The target was a DUF6483 family protein from Thermocaproicibacter melissae. Its binding site was a mostly helical surface, with a hydrophobic centre and charged and polar residues around the edge.

Target sequence: MFYENDWVMRQINMLVQFAARVIFHKDTVEYDIEDESNLTDTDDLYLKIQKLLQEGKICEAEDLLFENRSDTEAYLTLALDFYQKLSKMSDEELEQHNFSRQEIYDGLKEVLFRFKGMPELPVEL

Starting minibinder, 67 residues long: QEEEESSSSSFFSGSSEEKLEYIKKIFLKMYEEFQQQYEKNFDEEELKRDLEFFLQNFLFFLAVFAQ

Folding the sequences together gives this model.
């Protein structure tokens, strides 16, 4: 009996790493609030998404992510962080909250497909 | 708060070919890393599927990035 989840997880990780290296010059990406006394619009979105995830509302969190789509690097960082965190959940955890690894992959591709902001390439090309 | 750095604008005033070369370098490096993982536990069917997805993701990223 074959188990396809490991393969889909590798695809998600590869795509996140590809995006992180191309856009941010890093192996991974993590969203951080830089100044908690001066929250940006993306910081507010992050906090709302984290609350929904804590409540197990993964589908709603993804819906909110797309409803507040932006062409900024901060938004893309948030989106990559979101899917990377979901990819680390177990299959059981995802299924309990009506989500799947295929939906992670599809959502991640949609975020990247819609992104129109291209960051500058690094100096040492 | 004075940050007058004028070097950034000329990086990619150039061509899609420069963007393509950058993306290609990253793809090739990730492909090499991926192959090293497979040398220890080789499964040809799994490798073929992963390589097809590697190529598809590379082409997807080219479509997004090099527009």
């Amino acid at each position: 009996m074959f188990y396809e989840n490991d393969w889909v997880m590798r695809q998600i990780n590869m795509l996140v790493q590809f995006a992180a290296r191309v856009i941010f010059h890093k192996d991974t990406v993590e969203y951080d609030i830089e100044d908690e006394s001066n929250l940006t619009d993306t910081d507010d979105l992050y906090l709302k998404i984290q609350k929904l995830l804590q409540e197990g509302k993964i589908c709603e969190a993804e819906d909110l992510l797309f409803e507040n789509r932006s062409d900024t690097e901060a938004y893309l960082t948030l989106a990559l962080d979101f899917y990377q965190k979901l990819s680390k959940m177990s299959d059981e955890e995802l299924e309990q909250h009506n989500f799947s690894r295929q939906e992670i992959y599809d959502g991640l591709k949609e975020v990247l497909f819609r992104f129109k902001g291209m960051p500058e390439l690094p100096v040492e090309l | 708060q004075e940050e007058e750095e004028s070097s950034s604008s000329s990086f990619f005033s150039g061509s899609s070919e420069e963007k393509l070369e950058y993306i290609k370098k990253i793809f090739l490096k990730m492909y090499e890393e991926f192959q090293q993982q497979y040398e220890k536990n080789f499964d040809e069917e799994e490798l073929k599927r992963d390589l097809e997805f590697f190529l598809q993701n590379f082409l997807f990223f080219l479509a997004v990035f090099a527009q």

All structures and binding effects described here were predicted by computation, and none was measured in an experiment.

The binder met the site mainly with two helices. From the first, I23, I26, F27 and M30 gathered around target F18, while E33 formed a salt bridge with target R21. From the second, F61 lay against target L15, F18, A19, V22 and L112, and E46 and D50 paired with target R10. Each trial made two substitutions in the running best, which at first was this starting design.

Trial 1 combined I26M and F60L, and predicted binding was reduced. Binder I26 had rested on target F18, R21 and V22, and binder F60, in the second helix, on target K109 and L112. The variant could not be placed reliably on the target. A more flexible methionine or the loss of an aromatic ring may have loosened the fit, but the two effects could not be separated.

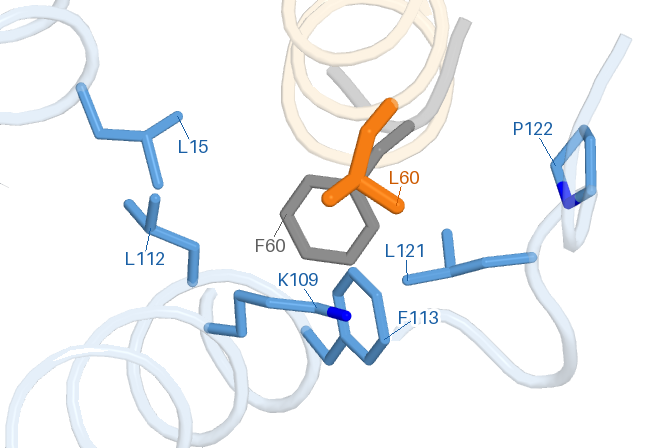
Binder F60L near target K109, L112 and F113, with the old side chain in gray, the new one in orange and target residues in blue. Only one of the repeated predictions is pictured each time, with dashes for its possible hydrogen bonds; the text counts only contacts that most of the models share.

With S7T and R49K in trial 2, computed binding stayed about the same, and the starting design remained the running best. Binder position 7, in a loop, made no lasting contact as serine or threonine. In the second helix, lysine leaned on target W7 just as arginine had, a plausible exchange between two long, positively charged side chains.

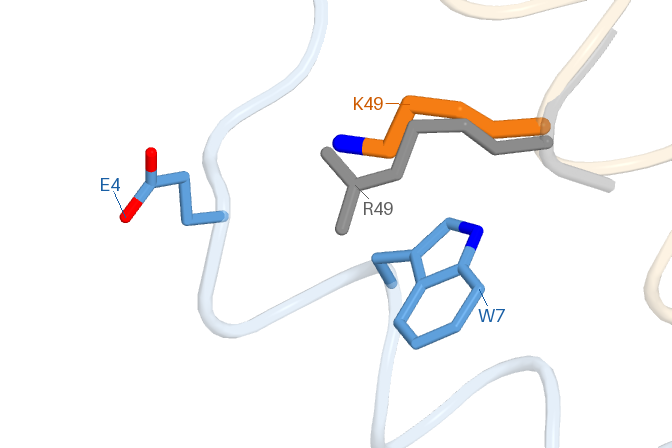
Binder R49K beside target E4 and W7.

Trial 3 paired S7T with F65Y and left predicted binding essentially unchanged. Near the end of the second helix, F65 had touched target V22, M118 and L121. Tyrosine kept M118, settled against target L112 and hydrogen-bonded to its backbone. The new bond may have roughly offset the lost hydrophobic contacts.

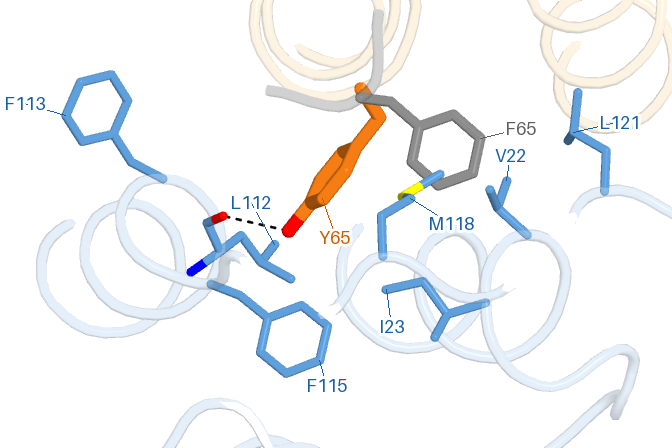
Binder F65Y among target V22, L112, M118 and L121.

R49P and F53M, in trial 4, had little predicted effect. Proline still touched target W7, while methionine kept the phenylalanine's contact with target Q11 but lost the one with W7. Proline usually strains a helix because it lacks a backbone hydrogen-bond donor, yet the pair showed no clear net cost.

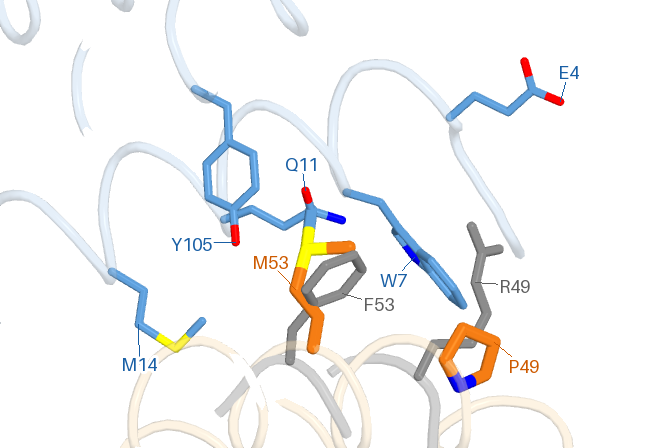
Binder F53M and R49P with target W7, Q11 and M14.

Trial 5 introduced S8G and F12W, and predicted affinity held steady. Neither loop position had been in regular contact with the target. Glycine now grazed target K116 and tryptophan brushed target M118 and P119, while binder F65 lost M118. A large hydrophobic ring generally helps when it is buried, and these contacts were probably too glancing.

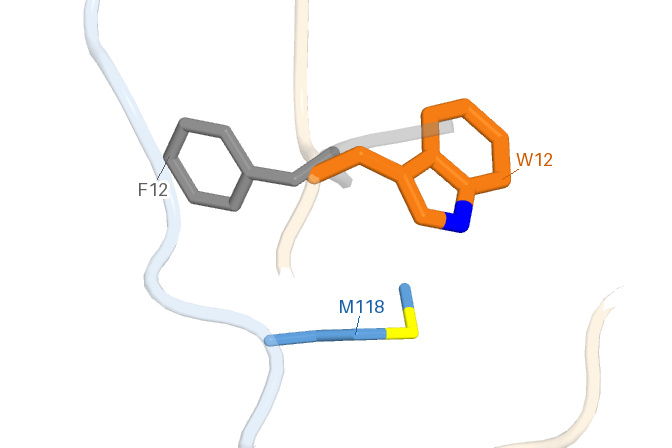
Binder F12W near target M118, with the old binder laid onto the new pose.

In trial 6, E46Q and F65H sent computed binding down. Binder E46 had formed a salt bridge with target R10, and binder F65 had lain on a hydrophobic patch. Glutamine removes the charge and histidine makes the ring more polar, so either could have hurt. No dependable bound arrangement emerged to show what replaced those contacts.

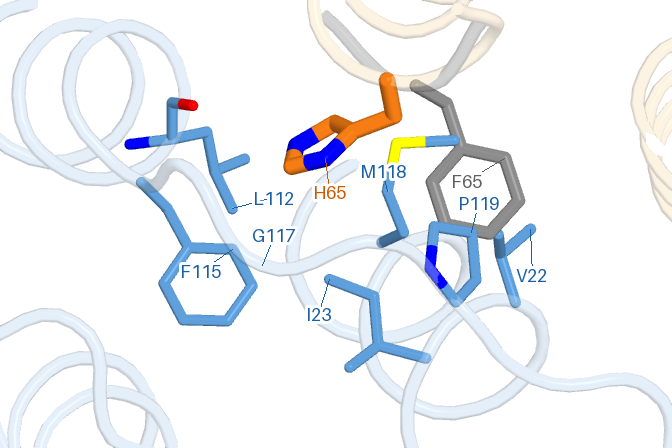
Binder F65H with target V22, L112 and M118.

Trial 7 tried K25Y and R49Y, with predicted binding about unchanged. Position 25, in the binder's first helix, had no regular partner before or after. Tyrosine at 49 lay against target W7, as arginine, lysine and proline all had, suggesting that this contact demanded no particular chemistry. Elsewhere, binder F58 lost touch with target F18.

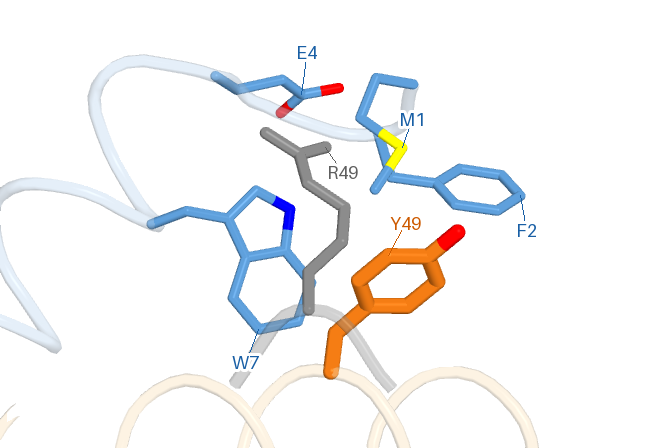
Binder R49Y beside target F2, E4 and W7.

Trial 8 brought Y22R and Q56E, and predicted binding improved. In the first helix, Y22 had touched target V22, L121 and P122 and hydrogen-bonded to target H25 and the backbone of R21. Arginine kept a bond to H25, lay against that residue and bonded to the backbone of V22 instead. In the second helix, Q56 had lacked a steady partner, whereas glutamate hydrogen-bonded to target Q11.

Arginine is well suited to donating hydrogen bonds to backbone carbonyls, and glutamate to accepting them from an amide, so both may have helped. The binder also shifted, bringing its loop residues F11 and F12 onto target V22 and F115, respectively, and taking its F65 off target M118. Both substitutions were carried forward in the new running best.

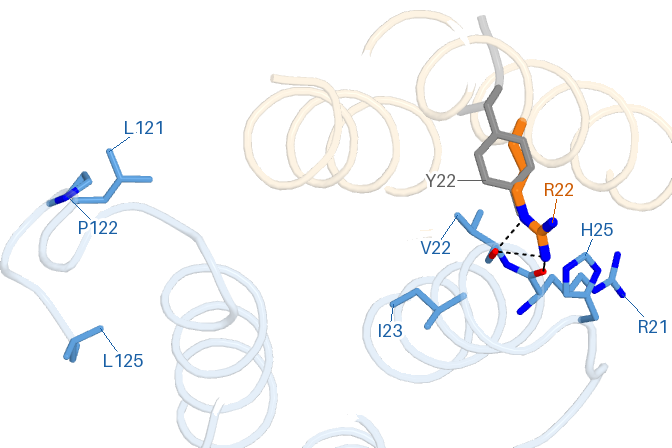
Binder Y22R with target R21, V22, H25 and L121.

The predicted effect of S9A and R49K in trial 9 was negative. Binder S9, in the loop, had only skimmed target E73, and alanine lost that contact. Lysine again stayed on target W7, now joined by binder E46, while binder F61 lost a contact with target I23. That loss at the centre may have mattered, but the small local changes offered no clear explanation.

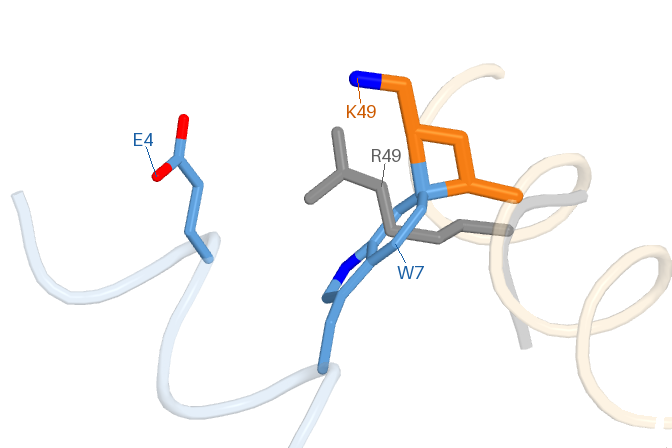
Binder R49K next to target E4 and W7.

Trial 10 made F54L and N57A in the second helix, and predicted affinity increased greatly. F54 had touched target M14, while leucine reached both M14 and F18. Binder N57 had lain on target L15 and hydrogen-bonded to target Y105 and the backbone of Q11. Alanine gave up those bonds and sat against L15 and F18, and binder F53 gained a contact with target R10.

Both smaller side chains thus reached target F18. They may have let the helix seat more snugly on the hydrophobic centre, without the cost of stripping water from a polar asparagine. Neither was tested alone, and the two entered the running best together.

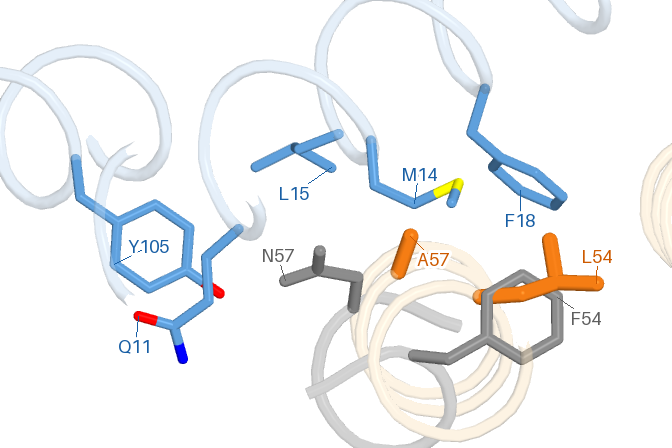
Binder N57A and F54L with target M14, L15, F18 and Y105.

S6G and F65Y were predicted to diminish binding in trial 11. Loop position 6 had no lasting contact either way. Binder F65 now rested on target L112, and tyrosine traded that packing for a backbone hydrogen bond. The bonds from binder R22 to the backbone of target I23 and from binder E56 to target Q11 also disappeared. F65Y had been tolerated in trial 3, so the altered interface or the more flexible glycine may explain the difference.

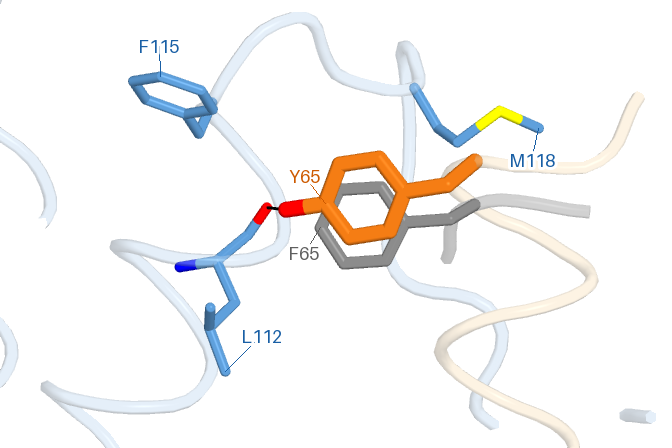
Binder F65Y near target L112, F115 and M118.

Trial 12 joined S7T to K19L, and computed binding went down. Position 7 again found no partner, but leucine in the first helix reached target M118, P119 and L121, where lysine had made no steady contact. The binder shifted: its F11 left target V22 and picked up E73 and F115, and its F12 lost target I23 and L76. The new hydrophobic patch seems to have come at the expense of the loop's existing fit.

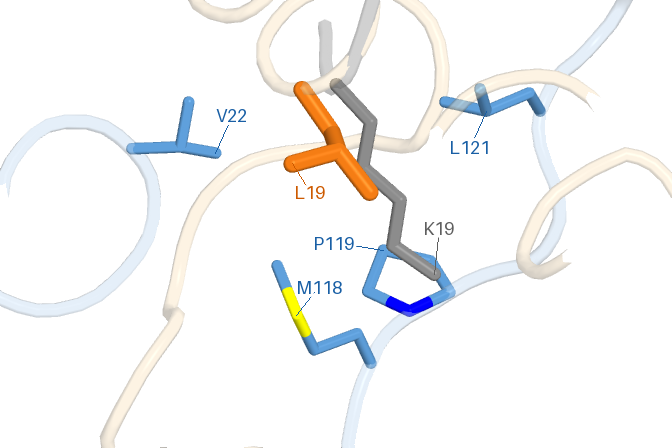
Binder K19L with target M118, P119 and L121.

With F58R and A63K in trial 13, predicted affinity decreased sharply. Binder F58 had lain against target F18, which arginine hardly reached. Lysine at 63 just brushed target K116, a like charge, where alanine had had no partner. Binder L54 also lost target M14, and binder E56 its bond to target Q11. Placing a charge beside the hydrophobic centre was a likely cause, though the lysine may have contributed.

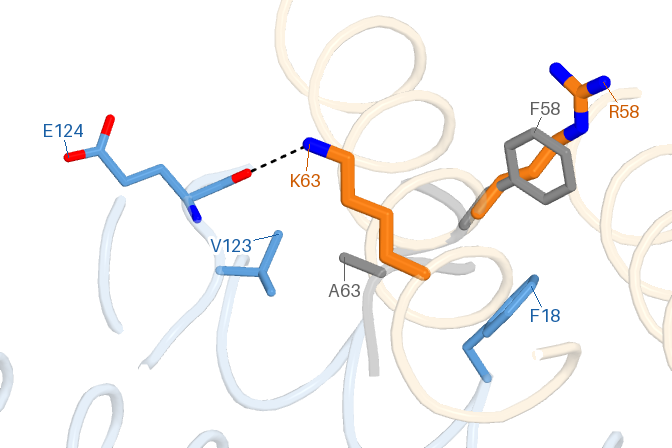
Binder F58R and A63K with target F18, V123 and E124.

Trial 14 tested E46A and D50N, and predicted binding was broadly unchanged. Alanine gave up the salt bridge to target R10. Binder D50 had only grazed target R10 and M14, whereas asparagine settled against M14. Either the salt bridge was worth little, as is common near solvent, or the new packing made up for it. Neither substitution was kept.

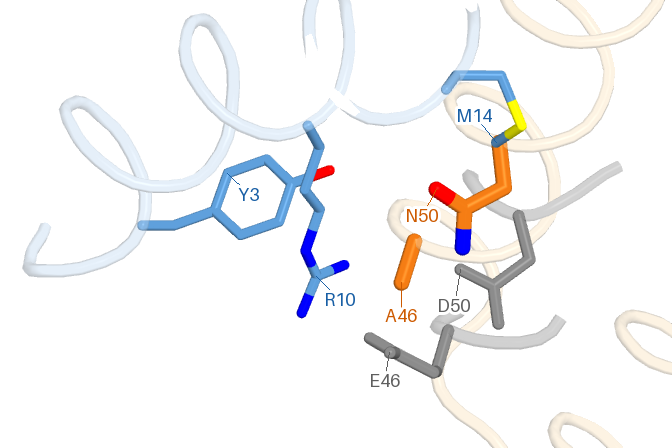
Binder D50N and E46A near target R10 and M14.

E52V and V64W followed in trial 15, with a strongly negative predicted effect. Valine at 52 gained a contact with target W7, while binder R49 moved from W7 to target R10 and binder E46 lost its salt bridge. Farther along the second helix, V64 had fitted against target F113, but tryptophan lay on target M118 instead, and binder F61 lost target I23. The bulky ring may not have fitted valine's place, although both ends of the helix were disturbed.

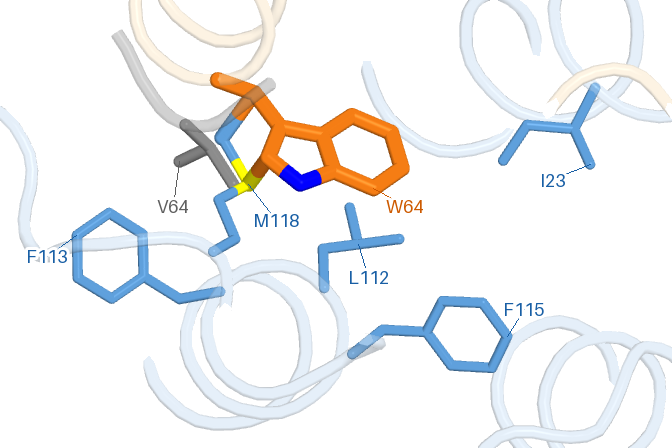
Binder V64W among target I23, F113 and M118.

Trial 16 combined R22Q with I26W, and computed binding fell steeply. In the running best, R22 hydrogen-bonded to target H25 and the backbones of V22 and I23, while binder I26 nestled against target F18, R21 and V22. The variant had no reliable placement, so its contacts were unknown. Glutamine may have been too short to keep those bonds, or tryptophan too large for isoleucine's space.

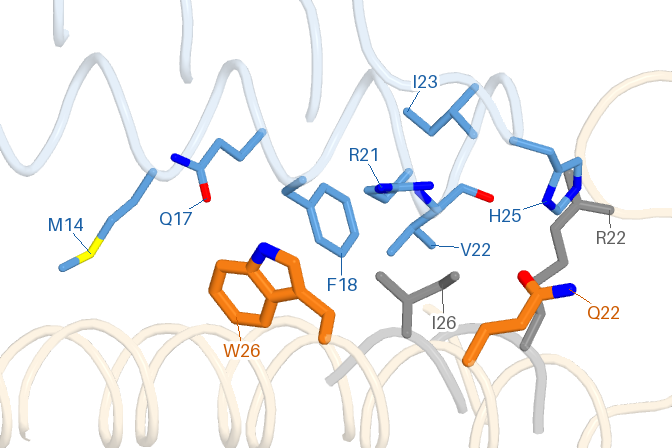
Binder I26W and R22Q with target F18, R21, V22 and H25.

In trial 17, R22V and L54V greatly reduced predicted binding. The model settled on no trustworthy complex. Valine's side chain cannot make arginine's hydrogen bonds around target H25, and it may be too short to span target M14 and F18 as leucine had. It also suits helices less well than either residue, so both positions could have suffered.

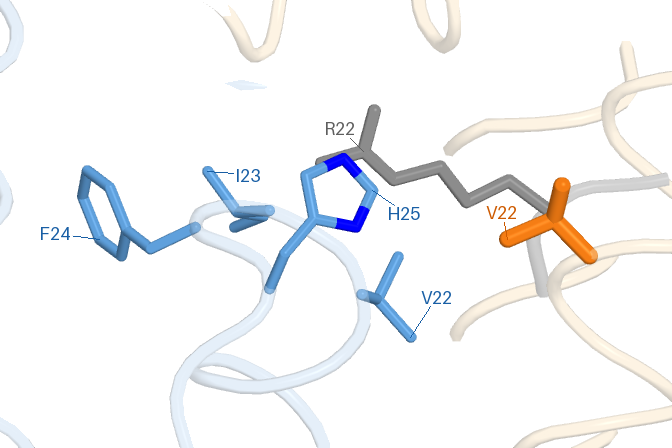
Binder R22V beside target V22, I23, F24 and H25.

Trial 18 made F11L and K29F, which were predicted to diminish binding severely. Binder F11 had reached from the loop to target V22 and I23, and binder K29, in the first helix, had sat near the like charge of target R21. Any relief of that repulsion may have been outweighed by losing the loop's aromatic ring or by crowding at position 29. With no reliable bound structure, the cause stayed uncertain.

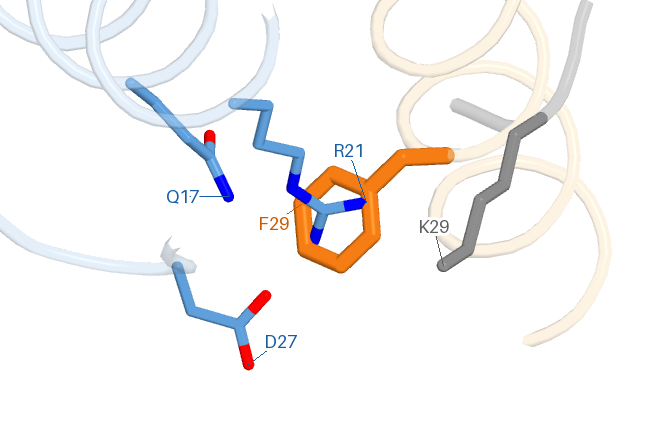
Binder K29F near target Q17, R21 and D27, with the variant laid onto the earlier design's pose.

The best design overall came from trial 10. It carried Y22R, F54L, Q56E and N57A, and its predicted binding was greatly improved over the start, with a confidently modelled interface.

Final sequence: QEEEESSSSSFFSGSSEEKLERIKKIFLKMYEEFQQQYEKNFDEEELKRDLEFLLEAFLFFLAVFAQ

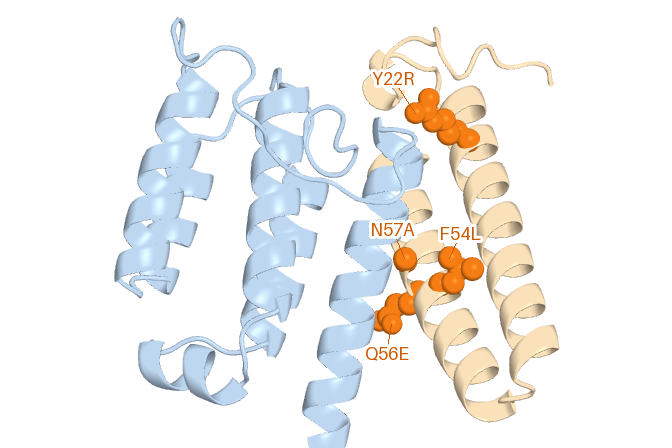
The whole final complex, with the target in pale blue, the binder in pale orange and the side chains that differ from the start as orange spheres.

For this target, the predictions favored close hydrophobic packing around F18 and its neighbours M14, L15 and V22. The binder supplied it with I23, I26, F27 and M30 from one helix and L54, A57, F58 and F61 from the other, and the largest gain came from pairing leucine at 54 with a small alanine at 57. Binder F60, V64 and F65 extended the nonpolar surface over target L112 and F113, while the loop's aromatic F11 and F12 covered the area around target I23.

At the edge, the predictions favored a long hydrogen-bond donor at binder position 22, facing target H25 and the nearby backbone, together with an acceptor at 56, facing target Q11. Binder E33 kept its salt bridge to target R21. The binder's acids at 46 and 50 looked replaceable, and its position 49 accepted varied side chains in the starting design.

The substitutions to avoid were seen only in pairs, so each is a caution rather than a rule. Predicted binding fell in designs that put a charge at binder position 58, placed tryptophan at 26 or 64, shortened R22 or L54, or removed the aromatic ring at 11 or 60. A more polar ring at 65 never brought a gain, and neither did new hydrophobic contacts at 19 or 52 that came with the loss of established ones.